# Mutating a minibinder against an ArsR family regulator

The target was an ArsR family transcriptional regulator from unclassified Boseongicola.

Target sequence: MSSIKQLQRADARLVILRVLSQDRGYSANHRILRISIDQLAAITLNDDQVKEHLSWLEDRGAVTTDSVPPFTLAKLTDYGLSLAEGHATLDGVSRPRPDQL

Starting binder sequence: MSRRAFDKVMALHRLQSGGHPEEARRAAARLTDADLDAIVRELLGPDEVSVEPMHRALREELERRRAA

In silico complex, binder last:
């Protein structure tokens, strides 16, 4: 995978965590996340690609997911919140810049 | 979608997530045709059914406008 694609994946994952962290319920469905990634990072993904990112984050404990057809619902964990706030790091997730905090 | 439409869908999501589904329904009813069409195109499959109040509110508003 090229370094540009690795950066895009890491940026998309940070957007997911940031959007969830700013939500009162710490949750969003995958289509809200897809449009957020497009609008906030200028990365166009389809639904399966967003779900792949959610699975990747869930495998590493940053989110949990649940099926509420037709949606996948993602919820932030305490660890995911620490990543979104820049208090922890994870290889494969971009770090938030100081002006994003 | 436009930034305006994006901001409106995020506002709807926040109302639903905050436990204000009736306010989300009313906010959906105030969308312009252009914003509603853009949001529906991104969020709803043509035959999808969901228990989410925001999804229902958007679908009902779209159908209400098509019937008018």
């Amino acid at each position: 995978m090229s370094s540009i694609k690795q950066l895009q994946r890491a940026d998309a994952r940070l957007v997911i965590l940031r959007v969830l962290s700013q939500d009162r319920g710490y949750s969003a469905n995958h289509r809200i996340l897809r449009i957020s990634i497009d609008q906030l990072a200028a990365i166009t993904l389809n639904d399966d690609q967003v779900k792949e990112h959610l699975s990747w984050l869930e495998d590493r404990g940053a989110v949990t997911t649940d099926s509420v057809p037709p949606f996948t619902l993602a919820k932030l964990t305490d660890y995911g919140l620490s990543l979104a706030e820049g208090h922890a790091t994870l290889d494969g997730v971009s770090r938030p810049r100081p002006d994003q905090l | 979608m436009s930034r305006r439409a994006f901001d409106k869908v995020m506002a709807l999501h926040r109302l639903q997530s905050g436990g204000h589904p009736e306010e989300a329904r009313r906010a959906a009813a105030r969308l312009t045709d252009a914003d509603l069409d853009a949001i529906v195109r991104e969020l709803l499959g043509p035959d999808e059914v969901s228990v989410e109040p925001m999804h229902r509110a958007l679908r009902e508003e779209l159908e209400r406008r098509r019937a008018a």

Every structure and binding outcome here came from prediction rather than measurement.

## V9N/E42Q

Binder V9, on helix 1, lay against target I35. Binder E42, on helix 3, touched the same isoleucine and held target R34 through a salt bridge and a backbone hydrogen bond. With V9N/E42Q, the binder was predicted to bind far less strongly than the starting design, which remained the running best.

The mutant could not be placed reliably on the target. A polar asparagine may have suited the isoleucine poorly, but this pair alone could not separate that from the lost charge.

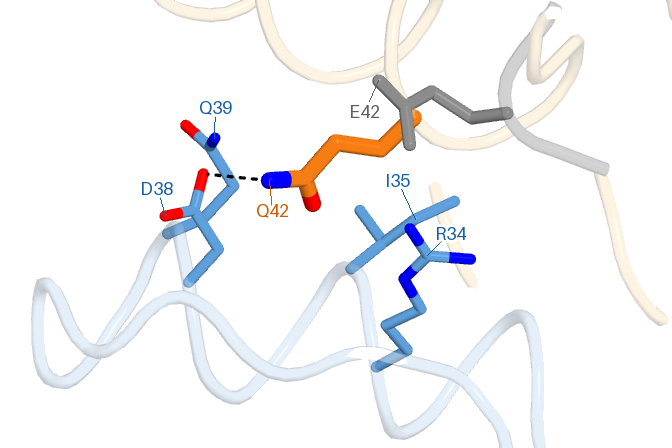
E42Q near target R34, I35, D38 and Q39, with the old side chain gray, the new one orange and target residues blue. Throughout, dashed lines are the polar contacts of just the one model drawn; a bond that most other predictions lack is treated as absent in the text.

## F6R/L43F

Binder F6, on helix 1, rested against target I35, S36, Q39 and L40. Binder L43, on helix 3, touched target R31 and I32, with a backbone hydrogen bond to R31. As a result of F6R/L43F, much predicted affinity was lost.

R6 kept only target I35 and added a salt bridge to D38, while F43 additionally reached target I35 and F71. Backbone hydrogen bonds to target G25, R34 and Q39 disappeared. The new contacts probably could not offset a missing ring at 6, a shifted fit around 43, or both.

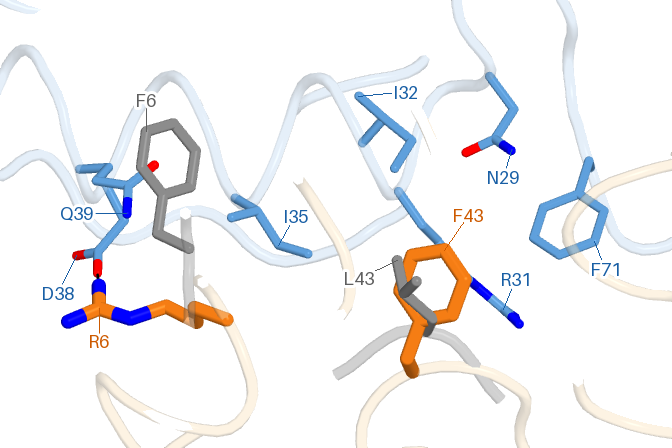
F6R and L43F with target N29, R31, I32, I35, D38, Q39 and F71.

## V9W/H20Y

Binder V9 touched target I35, whereas binder H20, in a loop, had no consistent partner. The binder was modified through V9W/H20Y, and its modelled affinity fell steeply.

No dependable complex emerged. Tryptophan may have been too large for the valine's place, although an effect of Y20 could not be excluded.

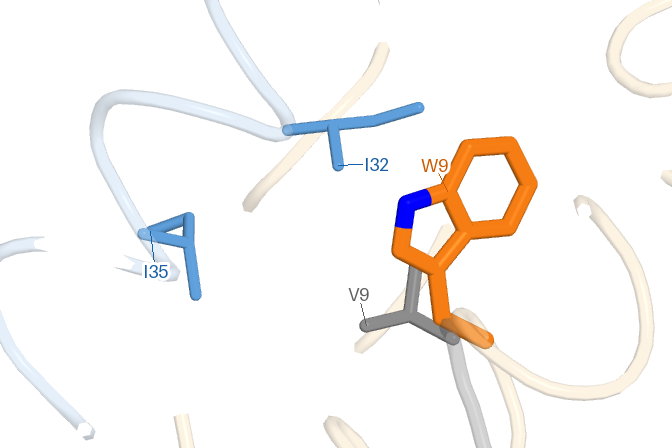
V9W beside target I32 and I35.

## H13F/E42Q

Binder H13, on helix 1, hydrogen-bonded to target D23 and the S27 backbone and lay against A28 and I32. Binder E42 paired with target R34. Per the model, binding after H13F/E42Q moved neither up nor down appreciably, and the starting design was kept.

F13 traded the hydrogen bonds for packing across target D23, A28 and I32, so a flat ring may have been what counted there. Q42 still hydrogen-bonded to target R34. The salt bridge looked dispensable, which cast suspicion on V9N in the earlier pair.

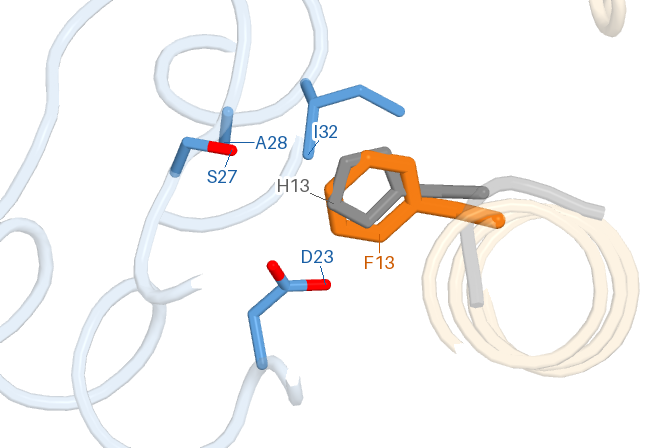
H13F among target D23, S27, A28 and I32.

## F6Y/S17V

Binder F6 covered target I35, S36, Q39 and L40. Farther along helix 1, binder S17 hydrogen-bonded to target D23 and the G25 backbone. Carrying F6Y/S17V, the binder was predicted to bind more strongly, and this mutant became the running best.

Y6 let go of target L40 but kept the other packing and added a hydrogen bond to target S36. V17 gave up the serine's bonds and, along with binder R14, leaned on target D23, which also lost its bond to binder H13. Tyrosine plausibly suited a partly polar surface, though either mutation could have supplied the gain.

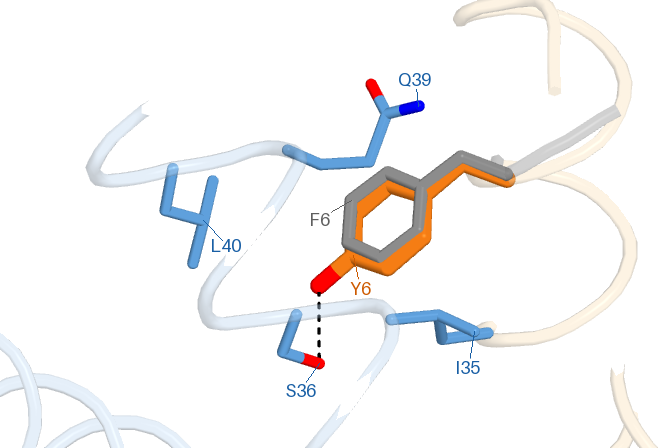
F6Y against target I35, S36, Q39 and L40.

## V17E/E48S

Binder V17 now touched target D23, and binder loop residue E48 formed a salt bridge with target R31 while resting on P70. V17E/E48S resulted in a large loss of computed affinity.

E17 put a negative charge beside target D23, and S48 only grazed target R31 and P70. Repulsion at one site and lost attraction at the other probably both contributed.

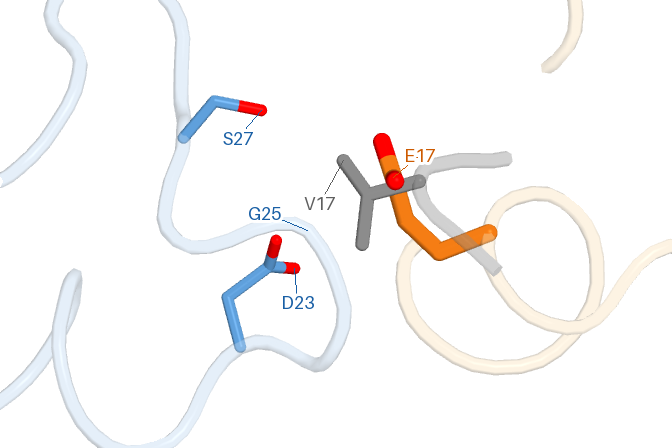
V17E near target D23, G25 and S27.

## V17K/E42Y

Binder V17 sat against target D23, and binder E42 held target R34 by both salt bridge and backbone hydrogen bond. When the binder was modified through V17K/E42Y, its predicted affinity fell sharply.

K17 gained a salt bridge to target D23 and a hydrogen bond to S27, but Y42 lost target R34 altogether. Binder L43 also slipped off target I32, and binder H13 exchanged its bond to target S27 for one to D23. Those disturbances may have outweighed an attractive new charge pair.

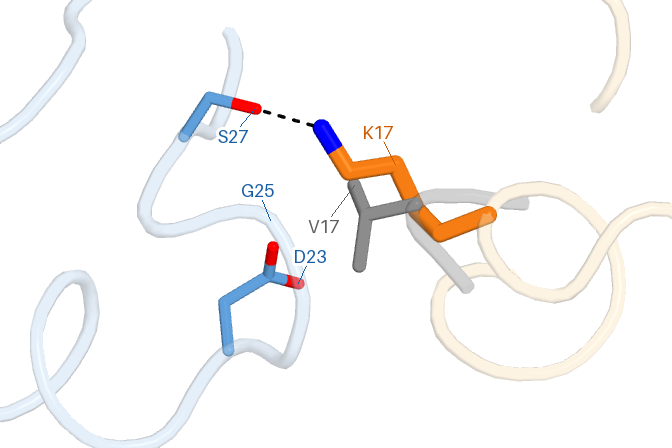
V17K near target D23, G25 and S27.

## M10K/E52Y

Binder M10, on helix 1, covered target I32. Binder E52, in a loop, hydrogen-bonded to target N29 and touched F71. In the model, binding after M10K/E52Y moved far below that of the running best.

The binder's position became uncertain. Burying a lysine's charge against isoleucine would be costly, and tyrosine may not have reproduced the glutamate's hydrogen bond.

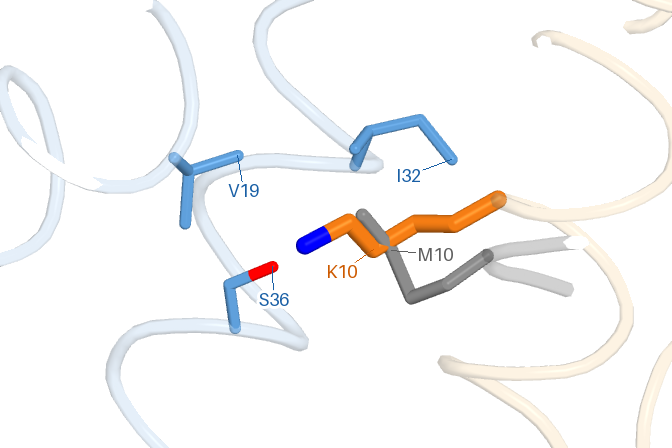
M10K, overlaid on the earlier design's pose, with target V19, I32 and S36.

## H13L/E48P

Binder H13 bonded to the target's S27 backbone and touched A28 and I32, while binder E48 engaged target R31 and P70. With H13L/E48P, the binder was expected to bind much less strongly.

There was no trustworthy structure to inspect. Leucine offered neither a ring nor a side-chain hydrogen bond, and proline removed a charge while constraining the loop. Either could have been responsible.

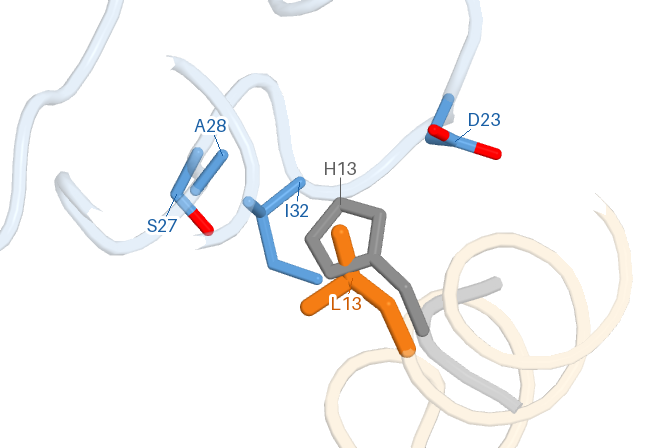
H13L, superposed on the earlier design's pose, with target D23, S27, A28 and I32.

## H13V/L43R

Binder H13 and L43 both met target I32, from different helices, and L43 also lay along target R31. As a result of H13V/L43R, a great deal of modelled affinity was lost.

The prediction settled on no clear arrangement. Arginine would have brought positive charge near target R31, and valine was probably too short to replace the histidine ring.

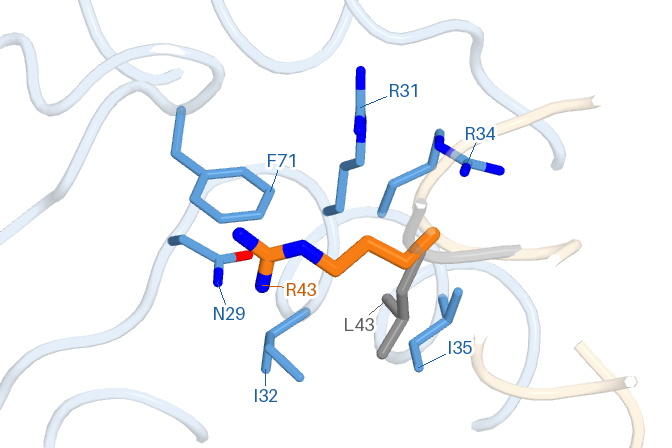
L43R, placed on the earlier design's pose, with target N29, R31, I32, R34, I35 and F71.

## Y6N/E48N

Binder Y6 spanned target I35, S36 and Q39, and binder E48 paired with target R31. The mutations Y6N/E48N were introduced, and computed affinity fell a long way.

No reliable binding mode was found. Asparagine can form hydrogen bonds, but it presumably replaced neither the tyrosine's broad surface nor the glutamate's charge and reach.

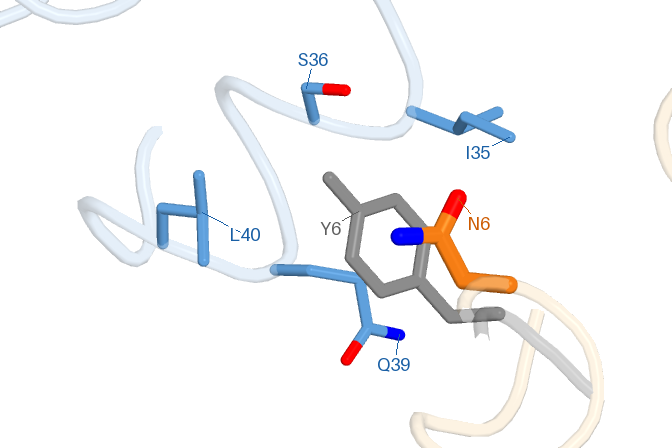
Y6N, overlaid on the earlier design's pose, with target I35, S36, Q39 and L40.

## S2D/E48K

Binder S2, near the N terminus, only brushed target Q39, while binder E48 contacted target R31 and P70. Per the model, binding after S2D/E48K moved steeply downward from the running best.

D2 remained as peripheral as the serine, but K48 found no stable partner. Charge reversal near target R31 was the likelier cause, and a new backbone hydrogen bond between binder L44 and that arginine evidently did not compensate.

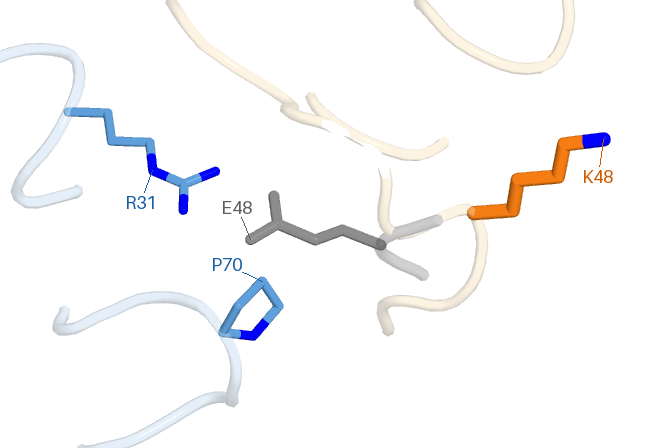
E48K with target R31 and P70.

## R3M/Y6K

On helix 1, binder R3 skimmed target Q39, and binder Y6 lay across target I35, S36 and Q39, hydrogen-bonding to S36. Given R3M/Y6K, the binder was predicted to hold the target far more weakly.

The complex was too uncertain for contacts to be assigned. Since R3 had touched so little, I suspected the exchange of a ring for a flexible, charged chain, echoing F6R.

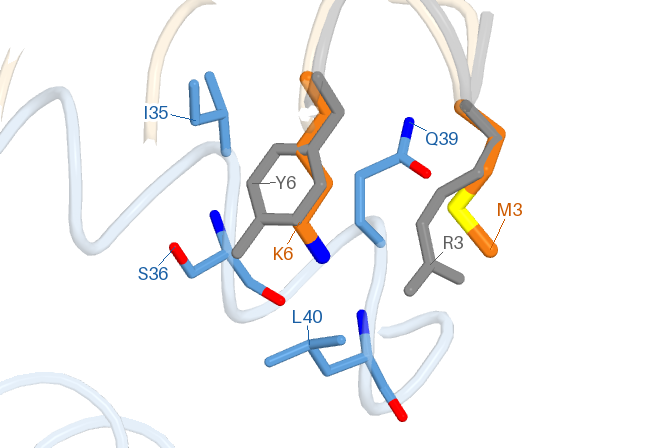
R3M and Y6K, superposed on the earlier design's pose, with target I35, S36, Q39 and L40.

## Y6L/R14I

Binder Y6 sat over target S36 and its neighbours, and binder R14, also on helix 1, touched target D23. Y6L/R14I brought a heavy loss of predicted affinity.

This mutant had no well-defined placement. Hydrophobicity alone may have been insufficient at position 6, although removing an arginine near target D23 could also have mattered.

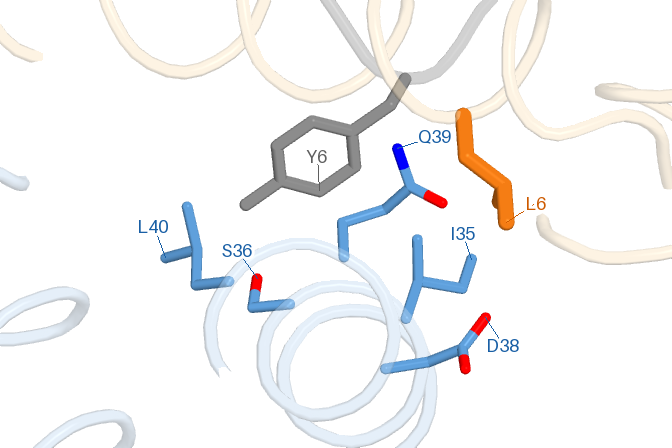
Y6L with target I35, S36, D38, Q39 and L40.

## L44D/E52F

In the loop after helix 3, binder L44 scarcely reached target R31, while binder E52 engaged target N29 and F71. Once the binder was modified through L44D/E52F, its expected affinity fell greatly.

The model offered no convincing complex. Phenylalanine could not supply the side-chain hydrogen bond to target N29, and aspartate may have disturbed the binder's own packing around position 44.

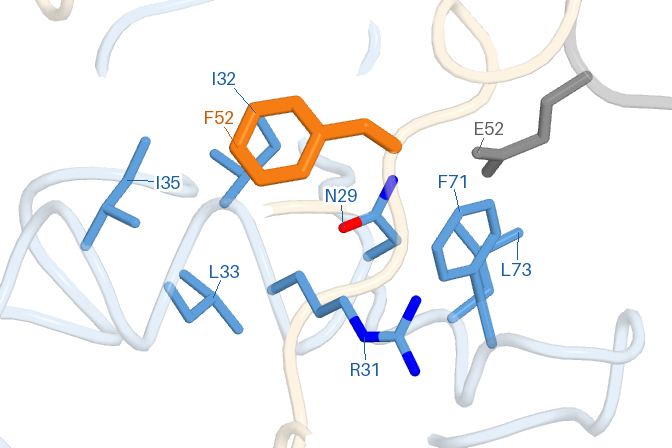
E52F, placed on the earlier design's pose, with target N29, R31, I32, L33, I35, F71 and L73.

## R14T/M54E

Binder R14 leaned on target D23, and binder M54, on helix 4, touched target I32. According to the model, binding after R14T/M54E dropped far below the running best.

The docking was again unresolved. A carboxylate beside the hydrophobic target I32 was a plausible culprit, but the shorter side chain at 14 was not tested separately.

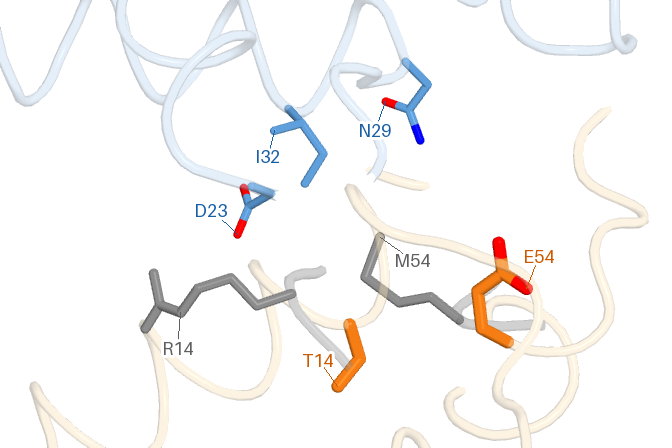
R14T and M54E, overlaid on the earlier design's pose, with target D23, N29 and I32.

## E42R/E48A

Binder E42 and E48 formed salt bridges with target R34 and R31, respectively. With E42R/E48A in place, the binder was computed to bind much less strongly.

R42 made only glancing contact with target R31, I35 and D38, and A48 had no lasting partner. Binder R3 and Y6 picked up packing on target Q39 and L40, but the binder probably no longer complemented the target's arginines.

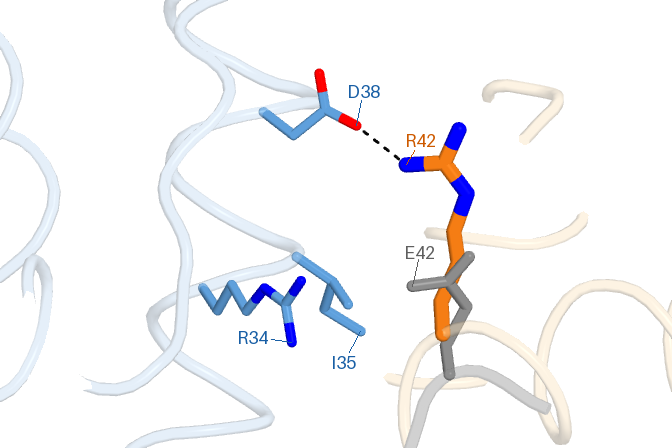
E42R near target R34, I35 and D38.

## E42P/H55Y

Binder E42 held target R34 through its charge and a backbone hydrogen bond, while binder H55, on helix 4, rested on target F71. As a result of E42P/H55Y, predicted affinity was gained, and both mutations joined F6Y/S17V in the running best.

P42 gave up the salt bridge but preserved the backbone bond. Y55 stayed on target F71 and added a hydrogen bond to N29. Elsewhere, binder M1 reached target I35 and binder M54 left target I32. The tyrosine's hydroxyl may have helped, as may a backbone stiffened by proline, but neither was isolated.

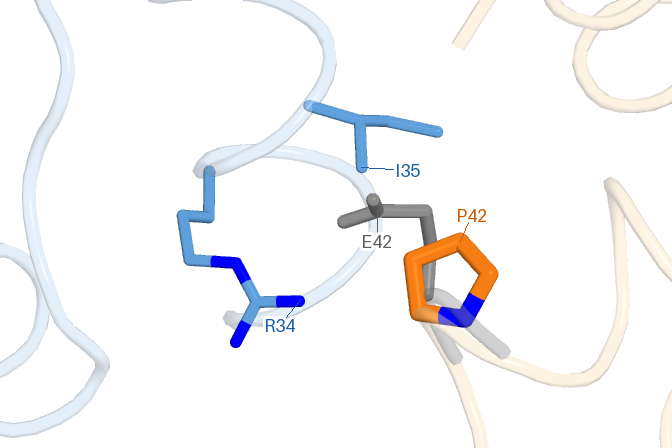
E42P beside target R34 and I35.

## G45V/S50G

In the loop between helices 3 and 4, binder G45 lay at the fringe of target R31, and binder S50 touched target F71. The binder was altered through G45V/S50G, and its modelled affinity fell steeply, leaving the running best unchanged.

V45 added no real contact, and G50 lost target F71. The backbone bonds to target R34 and Q39 vanished, as did binder L43's packing on target I35. Removing one glycine and adding another probably reshaped the loop and shifted its neighbours.

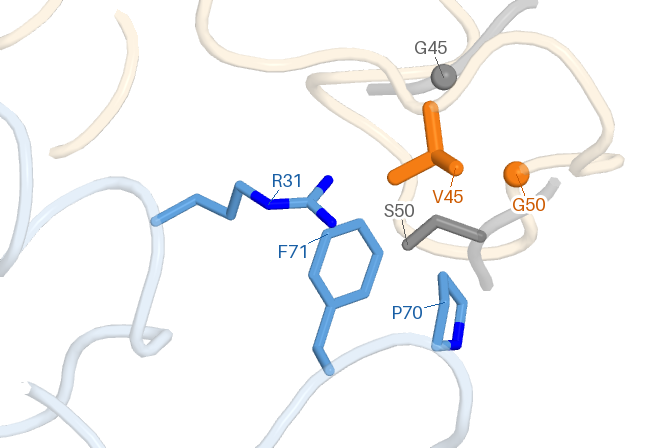
G45V and S50G with target R31, P70 and F71.

## The overall best: F6Y/S17V/E42P/H55Y

The best design carried F6Y/S17V/E42P/H55Y and was predicted to bind far more strongly than the start.

Its sequence: MSRRAYDKVMALHRLQVGGHPEEARRAAARLTDADLDAIVRPLLGPDEVSVEPMYRALREELERRRAA

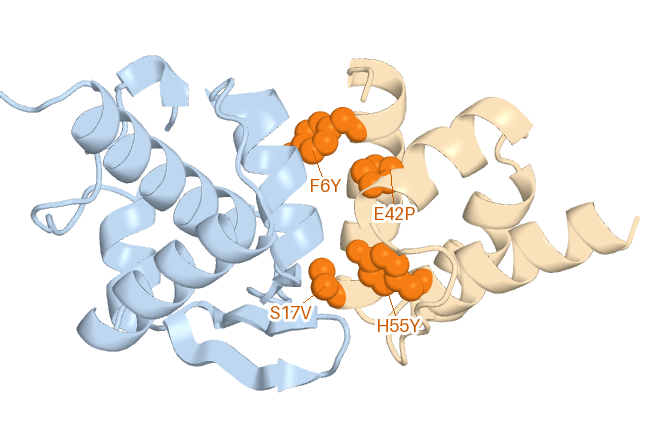
The whole final complex, with the target pale blue, the binder pale orange and the side chains of F6Y/S17V/E42P/H55Y as orange spheres.

## What the predictions favored

The predictions favored a binder that covered target I32 and I35 with nonpolar surface and met the surrounding polar groups with suitable partners. Because mutations came in pairs, each positional preference remained an inference.

On binder helix 1, that meant an aromatic ring at 6, with tyrosine also bonding to target S36, a compact valine at 9 and methionine at 10. Position 13 accepted histidine or phenylalanine against target A28 and I32, and the favored designs had a small, neutral residue at 17 beside target D23.

Farther along the binder, the backbone bond from position 42 to target R34 seemed more important than charge, since glutamate, glutamine and proline could all preserve it. Leucine at 43 and glutamate at 48 served target R31, and every mutant that replaced E48 was predicted to bind far more weakly. Binder E52 and Y55 each combined a hydrogen bond to target N29 with packing on F71, supported by binder S50.

The changes to avoid, by these predictions, were losing the ring at binder 6 or 13, placing charge at 10, 17, 43 or 54, putting tyrosine or arginine at 42, substituting an aromatic for E52, and rearranging the loop's glycines. New salt bridges did not rescue mutants that gave up established packing and backbone hydrogen bonds.